# Exploring a minibinder's interface with a nucleotidyltransferase domain protein

The target is a nucleotidyltransferase domain-containing protein from Bacillaceae, possibly just one domain of it.

Target sequence: MAEVHHREAILSKISNILRENLGDKQVTVYLFGSWAKGNIHTSSDIDIAIDHKNLPNGFLYRIRAAFEESTIPYQIDAIDLPNVDENFRNKVFREGIQWDVCKSESPLRTKH

Its site combines a helical surface, acidic side chains and nearby hydrophobic residues. A 63-residue minibinder meets it with two helices.

Starting binder: PNIKLNLSESEKERLLKELEKMMDEIDKILNKLKSKGSPRSIIRFFAQIQREIYRFYREVEAQ

Predicted complex (target, then binder):
Amino acid sequence: MAEVHHREAILSKISNILRENLGDKQVTVYLFGSWAKGNIHTSSDIDIAIDHKNLPNGFLYRIRAAFEESTIPYQIDAIDLPNVDENFRNKVFREGIQWDVCKSESPLRTKH
Amino acid sequence: PNIKLNLSESEKERLLKELEKMMDEIDKILNKLKSKGSPRSIIRFFAQIQREIYRFYREVEAQ
């Protein structure tokens, strides 16, 4: 379906931006919310969470700016996972899809 | 849009540090709001403020 290709194309753009801004940093990224569940409307925000140990303060405002400057036509809500409440972090771990940004591929892509 | 400022190097450096501090405080607010499940409209409001501060930060940095 064209919707699946569109979703994967958008997530691949996000993956590229994350890789460009996070480089070789030791991070784990999760997709969660409606985009992870497949309930996507044109107005749906894309929810991502970034887990890390040693990223510098303010890394997220640079990433948010990069998303704003891109061609991605969705609002992206990027979360600094170590600095949210434990209950919310556990929700992301439980419900999120882990994302390997080093490969620049959509987290939703699977081999058959 | 460009904003032109007549700043000494020390004034520029101090302004950049104050803008970073403001963005760091907004990150703390955003983390709390998200953790509490606050409405997206409030989260977007603070996120938009942070983005505008970052745009100005980059304009000052480029002076």

Both structures and binding outcomes come from computation, not measurement. Each variant modifies the current lead, initially the starting binder. Residues belong to the binder unless labelled as the target's.

## 1. S35M/R40A/R44D

Does S35M/R40A/R44D leave predicted binding better or worse than the current lead's?

Prediction: Far worse. No reliable pose emerges. In the lead, S35 on helix 1 hydrogen-bonds to the backbone of target D85, while R40 and R44 on helix 2 form salt bridges within the target's D45/D47/D77 cluster. Replacing both positive charges, one with an acid, plausibly hurts, although no substitution is isolated.

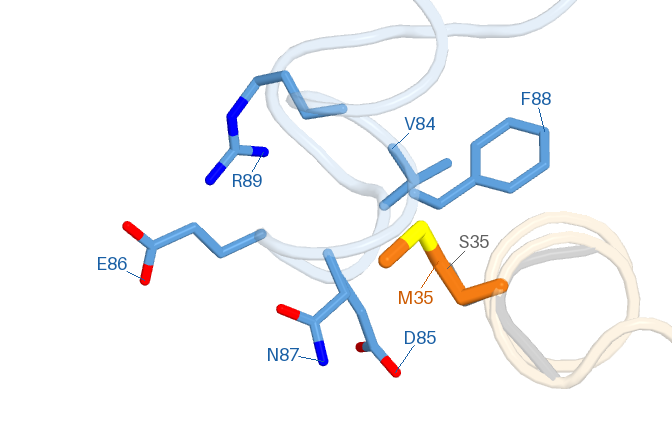
S35M overlaid on the earlier pose near target D85, with the old side chain gray, the new orange and target residues blue. Each close-up shows one of several predicted models, with close polar atoms joined by dashes; only those that persist from model to model count as bonds in the text.

## 2. M23N/I43N/R58N

Which better describes M23N/I43N/R58N: a stronger predicted binder or a weaker one?

Prediction: A much weaker one. Its placement is uncertain. M23 on helix 1 originally rests against target Y61; on helix 2, I43 grazes target D77 and R58 pairs with target E69. Short, neutral asparagine probably replaces neither methionine's packing nor arginine's charge.

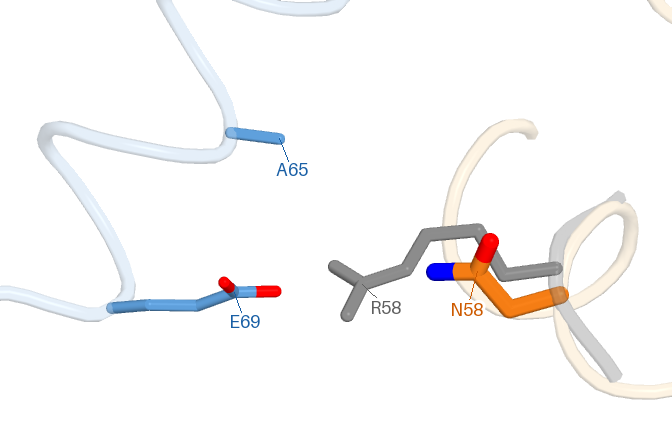
R58N overlaid on the earlier pose near target A65 and E69.

## 3. D24Y/S35H/R58H

Would you estimate that D24Y/S35H/R58H strengthens, weakens or preserves binding?

Prediction: Weakens it greatly, by this estimate. No dependable complex appears. D24 on helix 1 only brushes the target, so disturbing S35's hydrogen bond or R58's salt bridge seems a likelier cause, though tyrosine's bulk could also matter.

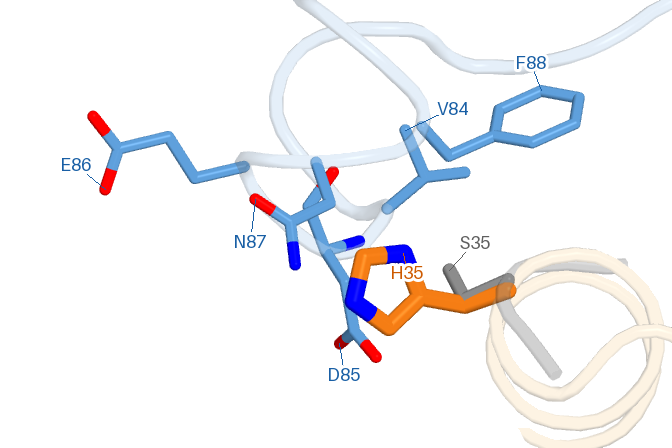
S35H overlaid on the earlier pose near target V84, D85 and F88.

## 4. Q48K

Is modelled binding better or worse with Q48K?

Prediction: Neither; it looks about equal. At this helix 2 position, neither side chain makes a lasting target contact, so the added charge apparently finds no partner. The current lead stays.

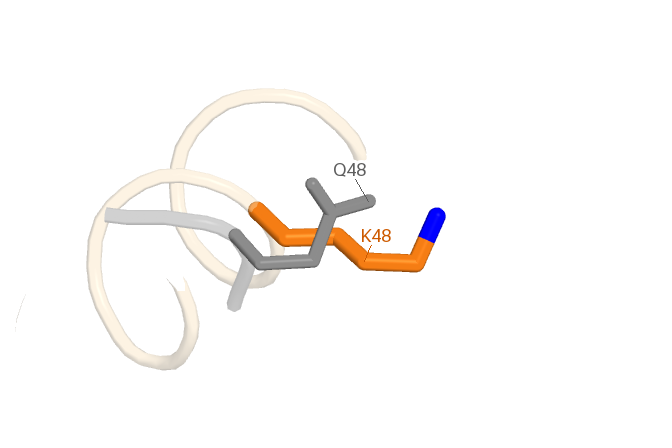
Q48K, with no target residue close enough to draw.

## 5. R44Y/Y54M/R58E

Do you expect a stronger or weaker binder from R44Y/Y54M/R58E?

Prediction: A far weaker one. The binder cannot be placed reliably. It gives up the arginines pairing with target D45 and E69, plus the ring lying against target Y61, R62 and A65. The new glutamate may also repel target E69.

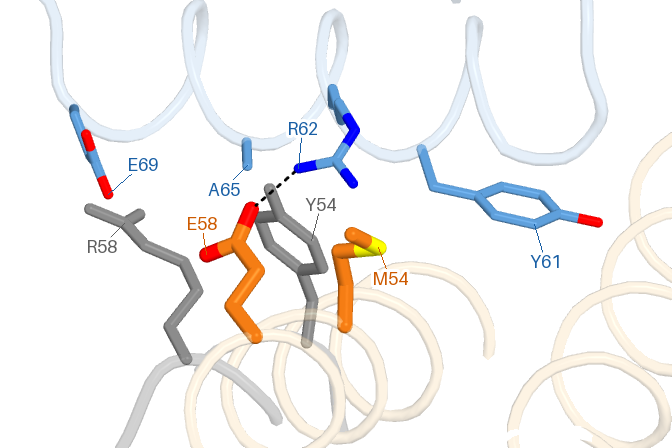
Y54M and R58E near target Y61, R62, A65 and E69.

## 6. K34Y

What is your estimate: does K34Y strengthen, weaken or preserve binding?

Prediction: Strengthens it, by this estimate. On helix 1, K34 forms a salt bridge with target D77 and a hydrogen bond to the backbone of target A78, but sits near positively charged target R64. Tyrosine instead hydrogen-bonds to and packs against target D77, keeping the contact with target I79. Relief from repulsion may explain the gain. K34Y enters the current lead.

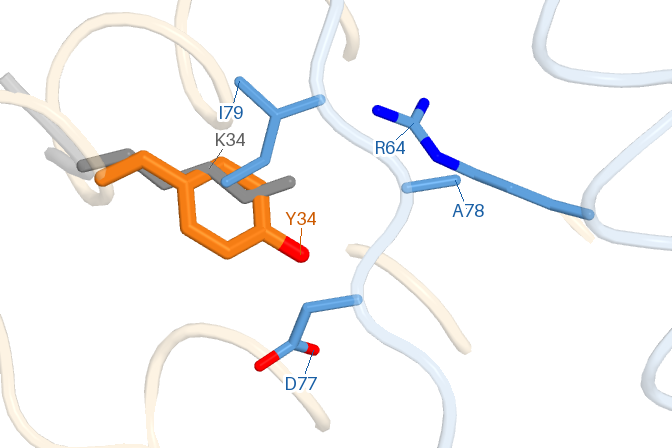
K34Y beside target R64, D77, A78 and I79.

## 7. S35V/R40K/R44N

Does S35V/R40K/R44N make predicted binding better or worse?

Prediction: Worse. V35 trades the hydrogen bond to target D85 for packing against target V84 and F88. K40 pairs with target D45 and D77 but misses target D47. N44 keeps a hydrogen bond to target Q75 but loses the current lead's salt bridges from R44 to target D45 and D77. Meanwhile, N31 shifts from target N83 to target D80. The polar losses may outweigh the new contacts.

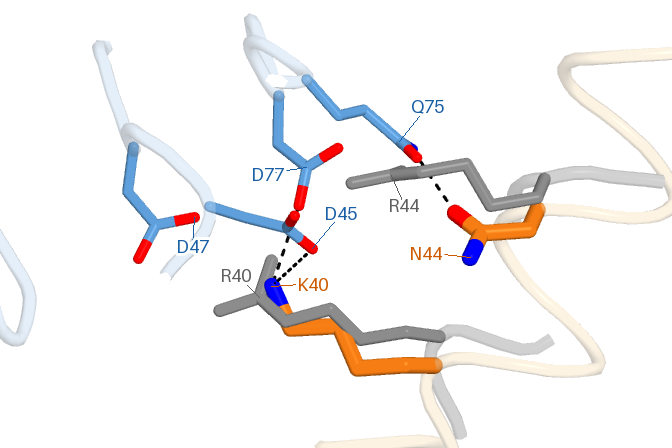
R40K and R44N near target D45, D47, Q75 and D77.

## 8. M23F/D24Y/R58L

Is M23F/D24Y/R58L modelled as a stronger binder or a weaker one?

Prediction: A much weaker one. No convincing pose results. Two new rings might crowd target Y61, and leucine cannot form R58's salt bridge with target E69, but these effects cannot be separated.

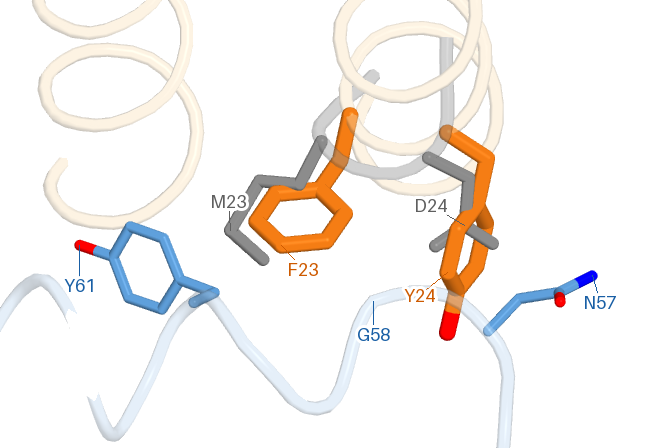
M23F and D24Y near target N57, G58 and Y61.

## 9. Q48K

With Y34 present, would you expect Q48K to strengthen, weaken or preserve binding?

Prediction: Preserves it, by this estimate. Neither glutamine nor lysine engages the target consistently, and the current lead keeps Q48.

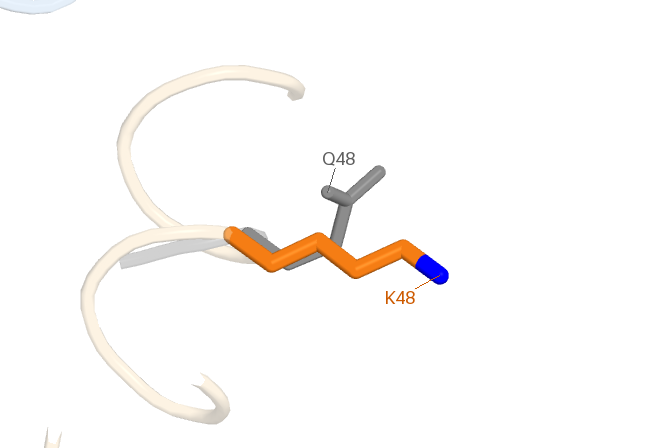
Q48K, with no target residue near enough to show.

## 10. R40F

Does R40F leave computed binding better or worse?

Prediction: Far worse. Arginine forms salt bridges with target D45, D47 and D77, whereas phenylalanine finds no stable contact. This lone substitution suggests that the acidic cluster needs a positive partner here.

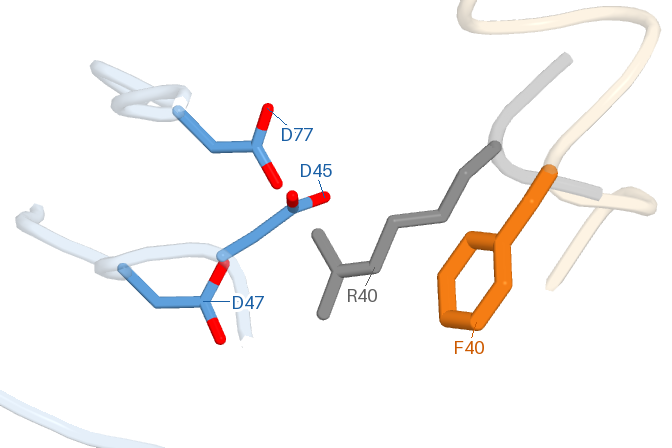
R40F near target D45, D47 and D77.

## 11. R44H

Which describes R44H: a stronger predicted binder or a weaker one?

Prediction: Neither; it is modelled to bind equivalently. Histidine replaces the salt bridges to target D45 and D77 with hydrogen bonds and still rests against target Q75. Polar contact may suffice here, though the current lead retains R44.

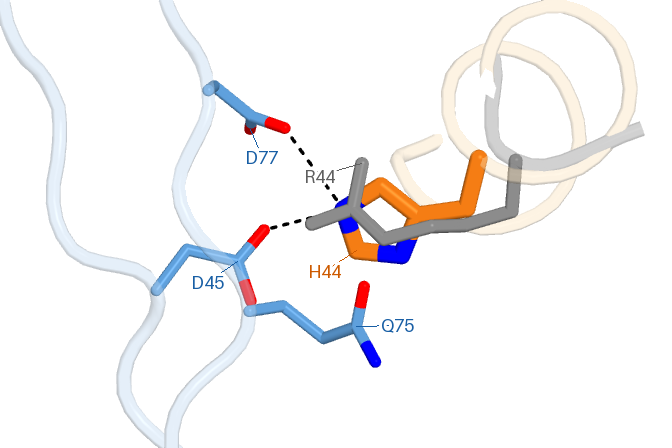
R44H beside target D45, Q75 and D77.

## 12. R58Y

By your estimate, does R58Y strengthen, weaken or preserve binding?

Prediction: Weakens it sharply, by this estimate. Tyrosine loses the salt bridge to target E69 and makes no persistent contact. Binder R55 picks up that glutamate, apparently without making up the loss.

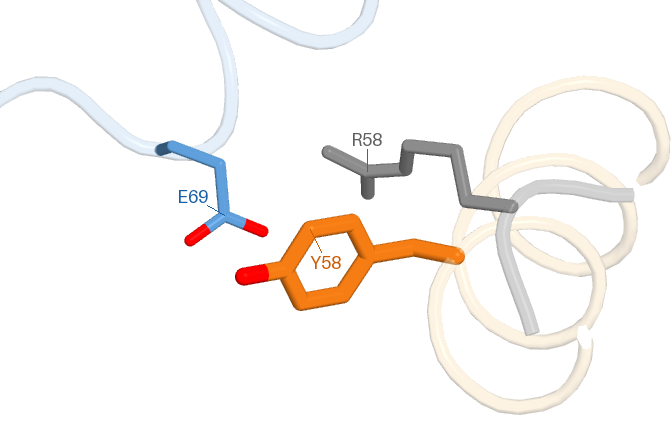
R58Y near target E69.

## 13. M23G/R40K/Y54F

Is predicted binding better or worse after M23G/R40K/Y54F?

Prediction: Far worse. The pose is unresolved. Glycine removes the side chain resting on target Y61 and may loosen helix 1. The other substitutions are gentler, keeping position 40's charge and position 54's ring, but neither can be cleared.

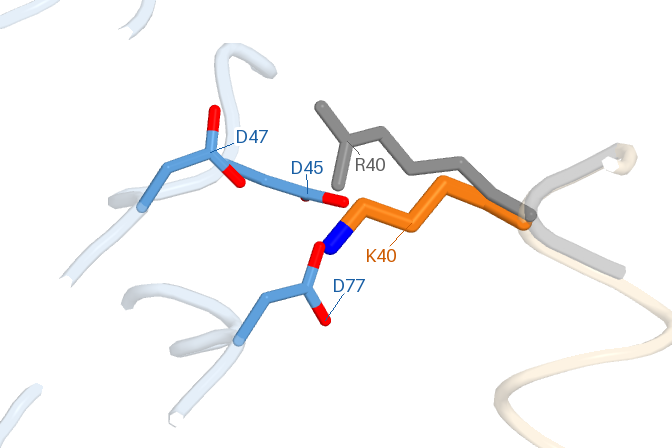
R40K overlaid on the earlier pose near target D45, D47 and D77.

## 14. M23A/L30A/R58E

Should we expect a stronger or weaker binder from M23A/L30A/R58E?

Prediction: A far weaker one. No trustworthy placement emerges. The alanines trim helix 1 where M23 meets target Y61 and L30 skims target R64, while R58E plausibly turns attraction to target E69 into repulsion.

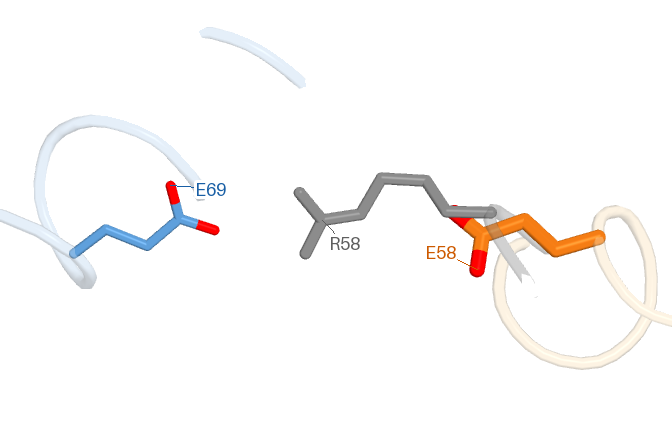
R58E near target E69.

## 15. S35R

Would you estimate that S35R strengthens, weakens or preserves binding?

Prediction: Weakens it greatly, by this estimate. Arginine might seem suited to target D85, yet the complex becomes uncertain. Serine bonds to that residue's backbone, so a close fit probably matters more than opposite charge.

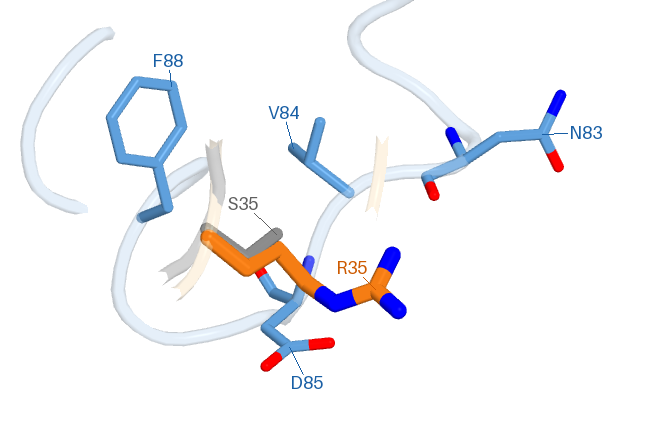
S35R overlaid on the earlier pose near target N83, V84, D85 and F88.

## 16. M23K/N31D/S35G

Does M23K/N31D/S35G leave modelled binding better or worse?

Prediction: Far worse. The binder has no clear placement. Charges replace M23, beside target Y61, and N31, beside target N83, while glycine removes S35's hydroxyl. Any of these helix 1 changes could contribute.

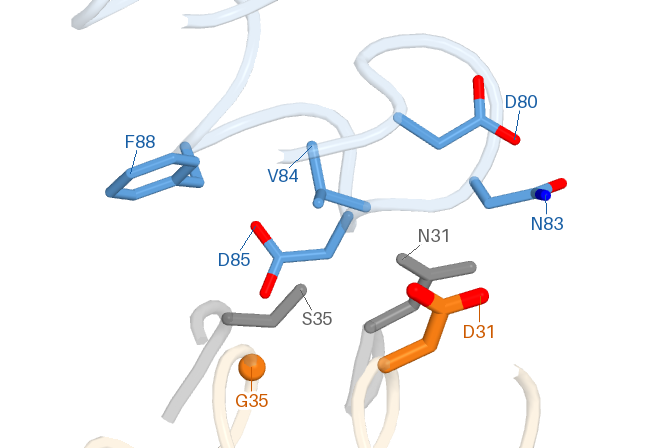
N31D and S35G near target D80, N83, V84 and D85.

## 17. D24Q/D27N/R40K

Is D24Q/D27N/R40K a stronger predicted binder than the current lead, or a weaker one?

Prediction: A stronger one. Position 24, previously peripheral, gains a backbone hydrogen bond with target Y61. On helix 1, D27 touches target Y61 and pairs with target R64; N27 instead hydrogen-bonds to target R64 and D80. N31 also gains a hydrogen bond and packing with target D80, and K40 keeps arginine's salt bridges. Removing negative charge near target D80 may help, but no substitution earns the credit alone. All three enter the current lead.

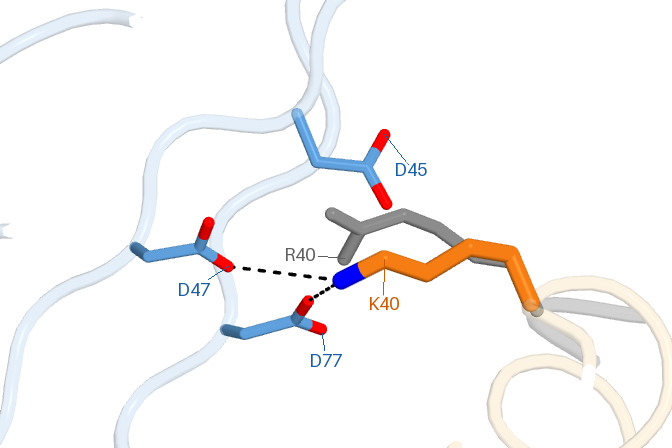
R40K beside target D45, D47 and D77.

## 18. Q24D/E25A/Y34H

What is your estimate: does Q24D/E25A/Y34H strengthen, weaken or preserve binding?

Prediction: Preserves it, by this estimate. H34 still packs against target D77 and I79 but loses tyrosine's hydrogen bond. D24 adds hydrogen bonds to target N57 and Y61, and M23 gains a backbone bond with the latter. Position 25 has no regular contact either way. Gains and losses may cancel, and the current lead stays.

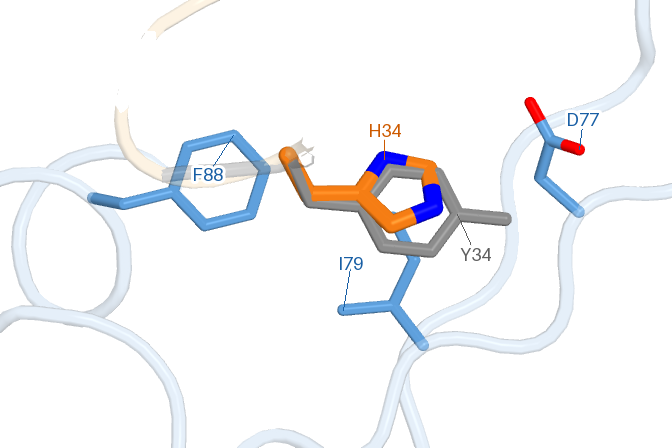
Y34H near target D77, I79 and F88.

## What this target wants from a binder

The best design carries D24Q/D27N/K34Y/R40K and is predicted to bind far better than the starting binder.

Final binder: PNIKLNLSESEKERLLKELEKMMQEINKILNKLYSKGSPKSIIRFFAQIQREIYRFYREVEAQ

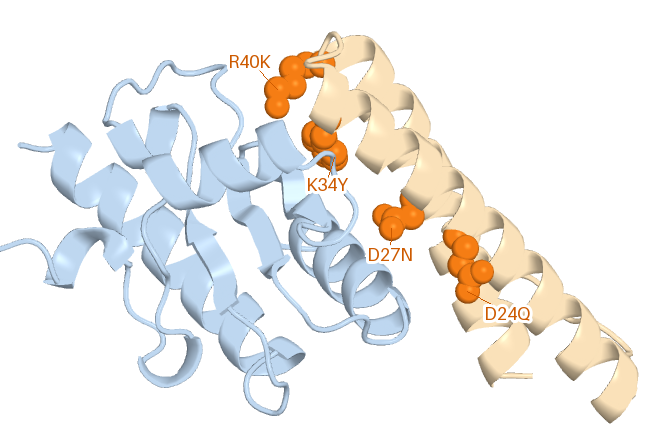
The final complex, with the target pale blue, the binder pale orange and side chains that differ from the start as orange spheres.

On helix 2, the predictions favor lysine or arginine at position 40, facing the target's D45/D47/D77 cluster, and arginine at 58, facing target E69. Position 44 accepts arginine or histidine, and 48 accepts glutamine or lysine. Q50 and Y54 cover target Y61, and R51 pairs with target E68, although none of these three is tested alone.

On helix 1, they favor tyrosine over lysine at 34, against target D77 and I79, and small, polar serine at 35, against the backbone of target D85. Support for hydrophobic M23 and for neutral amides at 27 and 31, near target D80, comes only from combined substitutions.

The predictions argue against replacing the charges at 40 or 58 with aromatic rings, and against putting a bulky side chain at 35, even one whose charge looks complementary.